# Mutating a minibinder against peptide deformylase

The site on bacterial peptide deformylase poses a mixed chemical problem: a pocket lined with nonpolar side chains, polar side chains and exposed backbone lies beside a surface rich in acidic residues. A binder has to cover greasy patches without stranding nearby charges and hydrogen-bonding groups. All structures and binding outcomes here were computed, and none was measured.

Target sequence: MKRKVRIVGDKVLRKVAEPVSRITPDLSKLISDMFETMKESNGIGLAAPQVGVSKRVIVISVPMEDEGVHKAALINPEIAQYSVEEDILEEGCLSVPGVVAEVKRPVAIKVRAIDGIKKKKTNFEAEGLLARCIMHEIDHLDGKLFIDRAGISEKEAAEIISKKKVKSES

Starting binder sequence: QSFIFRYLERQLKKFQKAEKEGDKEGVERLMKNFYIFVSPKRAKKLKKNLNEGNYKEVERLFKKVIRKFEDRDDAFQ

A model of the two together, with the target as the first chain:
Amino acid sequence: MKRKVRIVGDKVLRKVAEPVSRITPDLSKLISDMFETMKESNGIGLAAPQVGVSKRVIVISVPMEDEGVHKAALINPEIAQYSVEEDILEEGCLSVPGVVAEVKRPVAIKVRAIDGIKKKKTNFEAEGLLARCIMHEIDHLDGKLFIDRAGISEKEAAEIISKKKVKSES
Amino acid sequence: QSFIFRYLERQLKKFQKAEKEGDKEGVERLMKNFYIFVSPKRAKKLKKNLNEGNYKEVERLFKKVIRKFEDRDDAFQ
């Protein structure tokens, strides 16, 4: 089932999400709904707070050239290590529609989590776009938006969103 | 319209710069990050040509992958 995506200004996006203690049927449904919500928007990542659920769950879906998809669902994800090397990349967010900005982040990370698909502990390294997506989604779990790292206030973001809405209605 | 398409275009420019400057470590890092988008068959071909120093063929294959994303509709998030 597609879920409503929450937009900047919604207080849920600023909460620190609660750890998950058990993988219940409701949590499995949330993960499935998050994948569906992300697919409907052609997104490559989504965090549970973005669908109004303040739990530490993220999903990733990076498309491949051959119709394949690199999928992950991570429960209670933690970054155990960041690379010293950083890179600047353009980011956007379904929760801040119409806003795109450059964000500096580490190029590689080591991640510990519970794999929400296989339902077991996982420990892996990510680099490049995958690492960036994971860091972006974990920020959501800590009540952070990419605009915070880009130096764009919620007021500025709201003005950009408002101008886009007026322009499309013209 | 494709975020992946725009991302990969930037990576191709970085690859071309690293190649021109003889930055072999930079080329290897860029290729590491590129393989997640690439079919297993094409990944084997890329690795072979990279190992043989056939950077023109690596660039050609890189461009083929980029074109697969051109007409897609995806977004960061």

The 77-residue binder began with four helices and a C-terminal tail that reached into the pocket. All mutations were in the binder, and each mutant was compared with the parent, the best design up to that point.

## F37W+V65N+R72K+A75S

F37W+V65N+R72K+A75S was predicted to be strongly deleterious. In the parent, F37 on helix 2 lay against target V62 and L129, V65 on helix 4 touched target E65, and the tail residues R72 and A75 hydrogen-bonded to target backbone. The mutant could not be placed reliably, so the responsible mutation remained unknown.

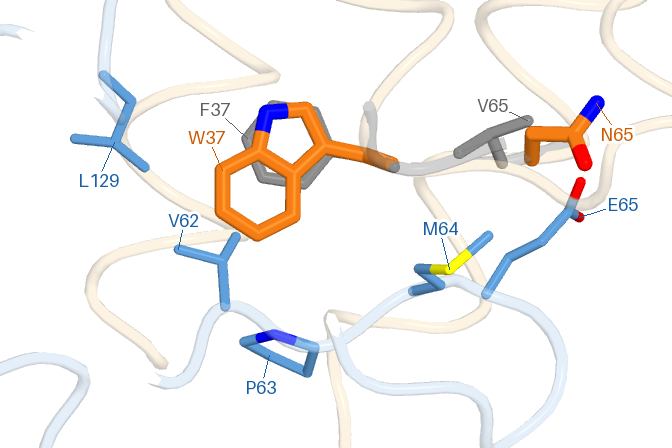
F37W and V65N, overlaid on the parent's pose near target V62, E65 and L129, with old side chains gray, new ones orange and target residues blue. These views use one predicted model apiece and draw its polar contacts as dashes; some don't hold up in repeat predictions, and the text doesn't count them.

## F3H+K32F+V65P+R72E

F3H+K32F+V65P+R72E underperformed badly in silico and yielded no dependable complex. The mutations made the helix 1 contact with target I44 and L129 more polar, removed the charge paired with target E127, put proline in helix 4 and brought a carboxylate toward an acidic target loop. Any of these could have contributed.

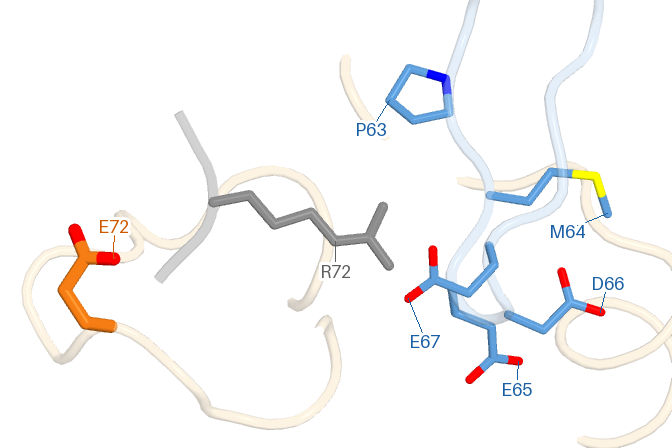
R72E, overlaid on the parent's pose beside target P63 through E67.

## V38S+R42T+F76Y+Q77L

With V38S+R42T+F76Y+Q77L, predicted binding was essentially unchanged, and the parent was kept. The tail shifted register. L77 took over much of the pocket that F76 had filled, including target E91, R132, C133 and H136, while Y76 moved to target G92, C93 and L94. Q77's hydrogen bonds to target Q50, E137 and H140 disappeared.

On helix 3, T42 replaced a salt bridge to target E65 with a hydrogen bond, and S38 stayed marginal. Gains and losses may have cancelled.

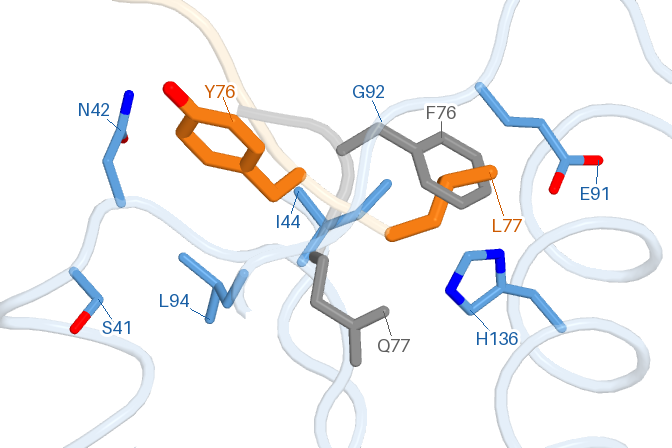
Q77L and F76Y among target N42, I44, E91, G92, L94 and H136.

## K14R+Q77L

K14R+Q77L outperformed the parent in silico and replaced it. R14 on helix 1 kept the salt bridge to target D87. L77 again settled against target E91, R132, C133 and H136, with a backbone hydrogen bond to target G92, and F76 moved over to bond with the backbone of target N42 and I44. Binder I36 also gained contact with target H70 and L130.

Leucine may suit this pocket because it is buried at little desolvation cost, although its effect was not separated from that of K14R.

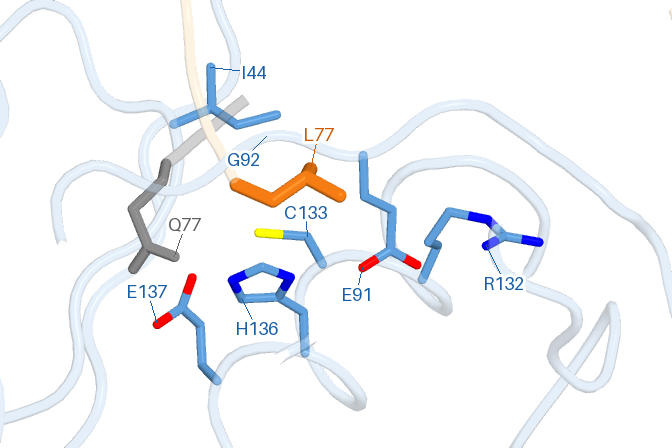
Q77L with target I44, E91, G92, R132, C133 and H136.

## R6A+R29N+K68E+L77I

Predicted binding fell sharply with R6A+R29N+K68E+L77I. A6 lost the salt bridge from helix 1 to target E90, and E68 on helix 4 placed negative charge beside target E65 and D66, both plausible penalties. I77 stayed in the pocket without leucine's backbone hydrogen bonds. N29 gave up only a faint contact.

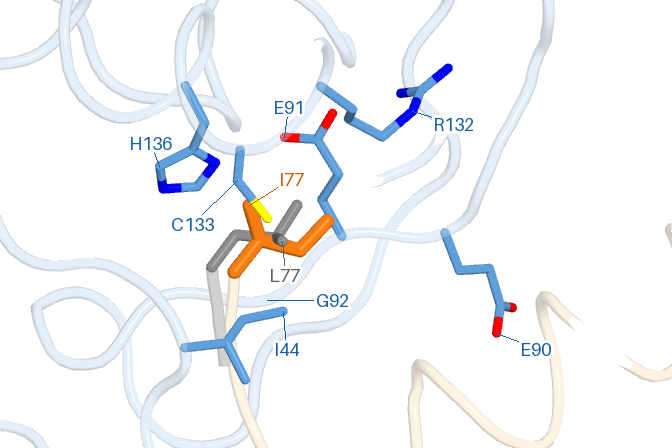
L77I surrounded by target I44, E91, G92, R132 and H136.

## K32R+D74I+F76Y

K32R+D74I+F76Y was predicted to be beneficial and became the parent. The contacts did little to explain why. R32 on helix 2 kept the salt bridge to target E127, I74 only grazed target N42 as aspartate had, and Y76 reproduced phenylalanine's contacts. Removing a carboxylate near an acidic target may have helped.

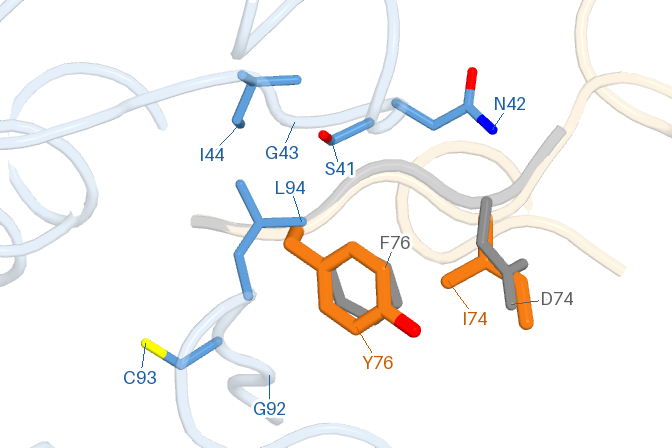
F76Y and D74I near target N42, I44, G92, C93 and L94.

## R10I+K68Y+F69W+L77W

R10I+K68Y+F69W+L77W fell far below the parent in silico. I10 still touched target L89 but lost arginine's hydrogen bond to the backbone of target I88. Y68 gave up a positive charge beside target E65, and neither W69 nor binder S39 kept its earlier side-chain contact with that glutamate.

W77 entered the pocket, but its backbone bonded to target L94 instead of G92. The larger rings may have displaced their neighbours.

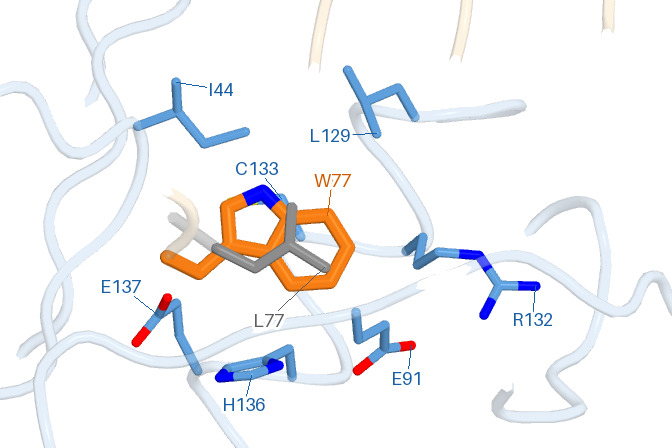
L77W among target I44, E91, L129, R132, H136 and E137.

## Y7R+R29E+R42I

For Y7R+R29E+R42I, predicted binding was greatly reduced, and no trustworthy pose emerged. Y7 on helix 1 had covered target L89 and L129, a nonpolar patch likely to suit arginine poorly. R42I removed a salt bridge to target E65, but the earlier mutant carrying R42T had been neutral, so that loss alone seemed an unlikely explanation. R29E added negative charge near target E127.

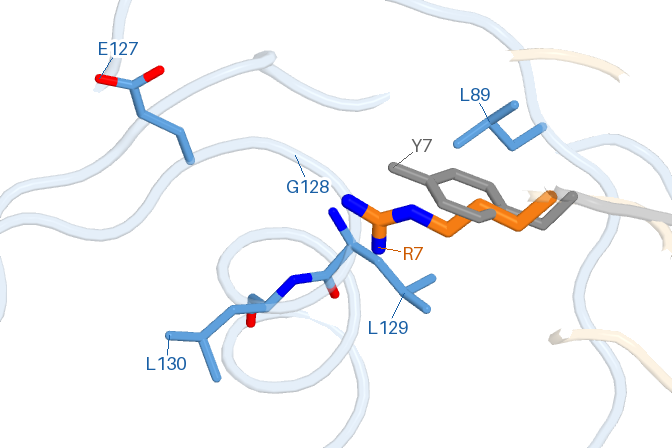
Y7R, overlaid on the parent's pose near target L89, L129 and L130.

## K68I+F69N+R72S+I74V

K68I+F69N+R72S+I74V was strongly deleterious in the predictions. F69 had rested on target P63, M64 and E65, and R72 had hydrogen-bonded to the backbone of target M64. The shorter N69 and S72 made no lasting contact, which probably loosened the hold on this loop. I68 still touched target E65, and V74 remained peripheral.

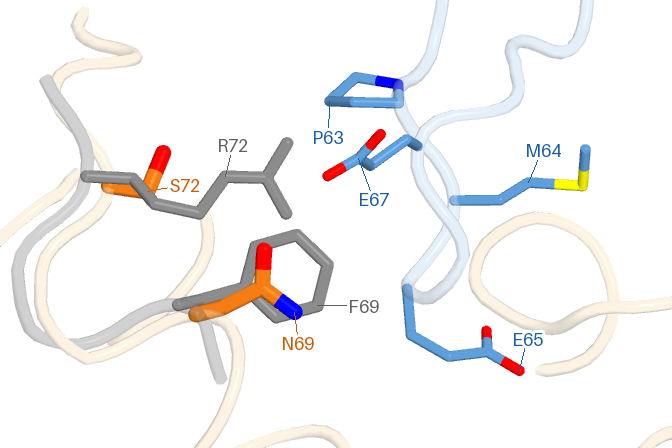
F69N and R72S facing target P63, M64, E65 and E67.

## R14H+F37Y

R14H+F37Y underperformed by a wide margin in silico. H14, shorter than arginine and mostly uncharged, lost the salt bridge to target D87. Y37 kept target V62 and the backbone bond to target E65 but no longer reached target L129. Its hydroxyl may have been a poor match for that nonpolar surface.

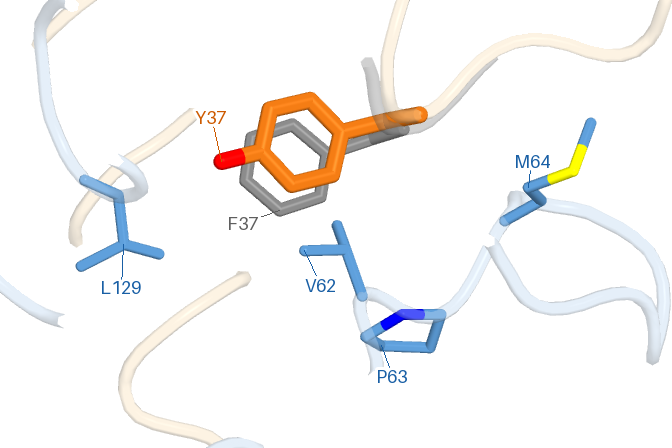
F37Y beside target V62, P63, M64 and L129.

## N33K+V65I+I74T+L77I

A large drop in predicted binding followed N33K+V65I+I74T+L77I, with little in the contacts to account for it. K33 on helix 2 touched target G128, I65 stayed against target E65, T74 remained marginal and I77 matched leucine's contacts. Both mutants containing L77I fared poorly, which could reflect awkward β-branching in the pocket, but each carried other mutations.

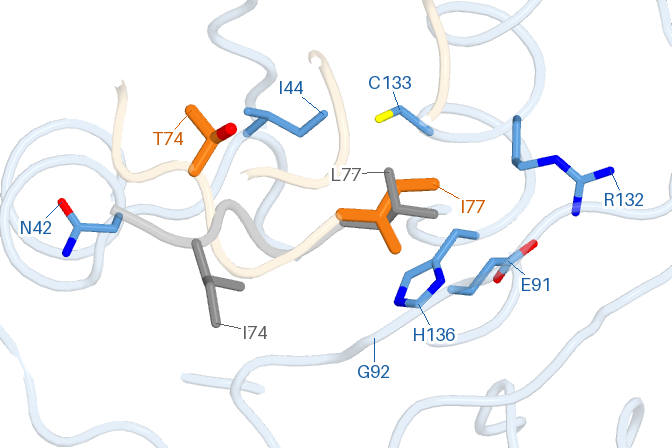
L77I and I74T with target N42, I44, G92, R132 and H136.

## N33L+D73V+Y76Q

N33L+D73V+Y76Q was predicted to be deleterious. L33 gained contact with target E127, but V73 in the tail lost aspartate's hydrogen bond to target N42. Q76 stayed against target G92, C93 and L94 while losing the backbone bond to target N42. A flexible amide may cover that surface less well than a ring.

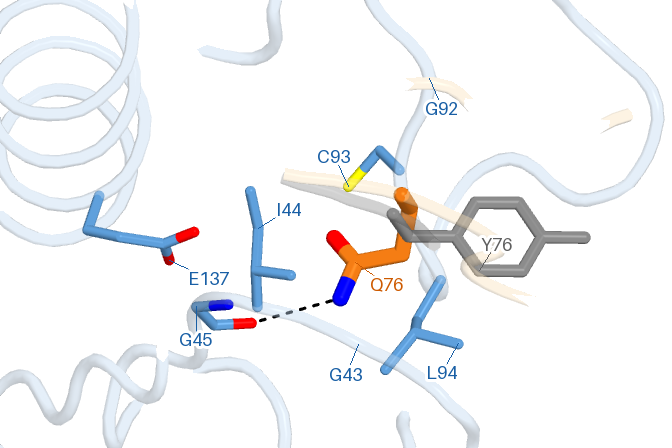
Y76Q near target I44, G92, C93 and L94.

## F3K+R42K+V65H+F69E

F3K+R42K+V65H+F69E reduced predicted binding severely and left the binder without a credible placement. K3 introduced charge where phenylalanine had touched target L129 and E90. The other mutations all faced target E65, where F69E replaced an aromatic contact with a probably repulsive carboxylate. Their separate effects were unresolved.

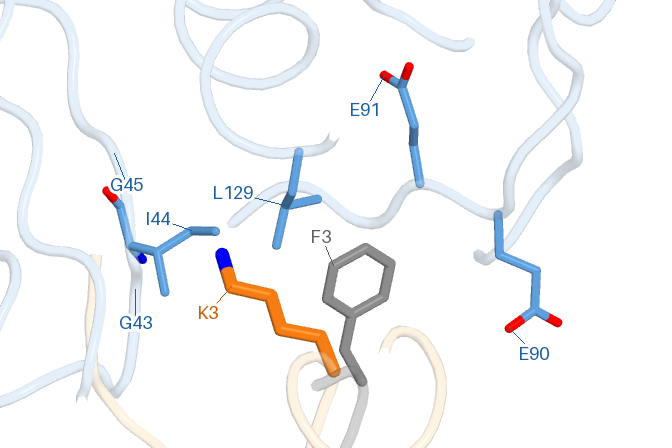
F3K, overlaid on the parent's pose near target I44, E90 and L129.

## R14H+P40V

R14H+P40V underperformed the parent in silico. H14 again failed to engage target D87, while V40 on helix 3 lost only a glancing contact with target M64. The repeated result suggested that the salt bridge mattered, although replacing proline could also have altered the helix.

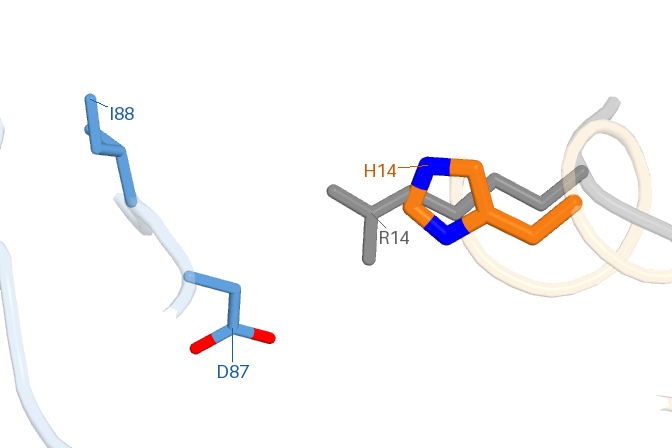
R14H opposite target D87 and I88.

## R32L+R72D+I74V+A75M

Predicted binding was much reduced by R32L+R72D+I74V+A75M. L32 touched target E127 but could not pair with its charge, and D72 lost the hydrogen bond to the backbone of target M64. V74 gained contact with target I44 and M75 a backbone bond to target N42, which apparently did not compensate.

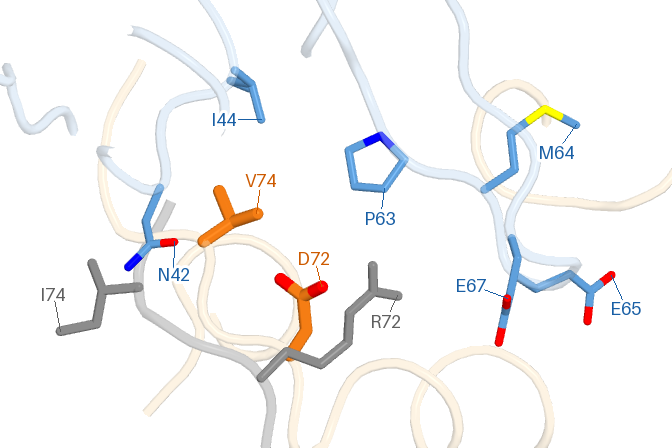
I74V and R72D near target N42, I44, M64 and E67.

## F3L+R29M+S39T+K64E

F3L+R29M+S39T+K64E improved predicted binding and was carried forward. T39, in the loop after helix 2, kept the backbone hydrogen bond to target E65, lost the side-chain one and also contacted target D66. L3 retained target E90 but not L129, M29 was peripheral, and E64 made no stable contact.

Elsewhere, binder I4 met target I44, R10 formed a salt bridge with target E102, and R72 reached target E67. The gain may have come from this resettling, and no single mutation could be credited.

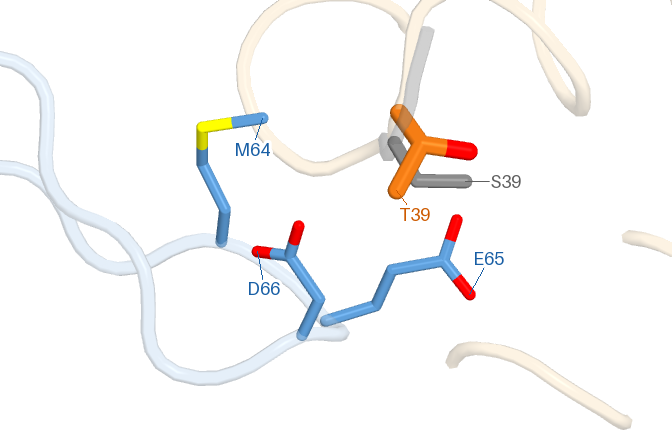
S39T alongside target M64, E65 and D66.

## The resulting design and what the predictions favored

That mutant was the best overall, with a confidently modelled interface and predicted binding far better than at the start. It carried F3L+K14R+R29M+K32R+S39T+K64E+D74I+F76Y+Q77L.

Final binder sequence: QSLIFRYLERQLKRFQKAEKEGDKEGVEMLMRNFYIFVTPKRAKKLKKNLNEGNYKEVERLFKEVIRKFEDRDIAYL

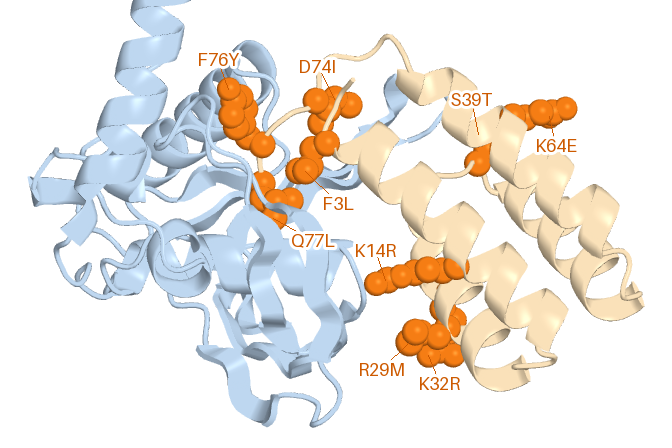
The final complex, with the target pale blue, the binder pale orange and side chains that differ from the start as orange spheres.

Mutations always came in groups, so preferences at single positions are inferences. In the tail, the predictions favored leucine at binder position 77, an aromatic residue at 76 and hydrogen bonds to target N42, I44 and G92. They favored Y7 and F37 over the nonpolar patches around target L89, V62 and L129, and F69 with R72 against the target's P63–E67 loop. Long basic side chains at binder positions 6, 10, 14 and 32 paired with target E90, E102, D87 and E127.

The predictions argued against carboxylates at binder positions 68, 69 and 72, isoleucine or tryptophan at 77, histidine at 14, and larger rings at 37. Every mutant that replaced V65, F69 or R72 fared much worse in silico, so the predictions favored keeping that face intact.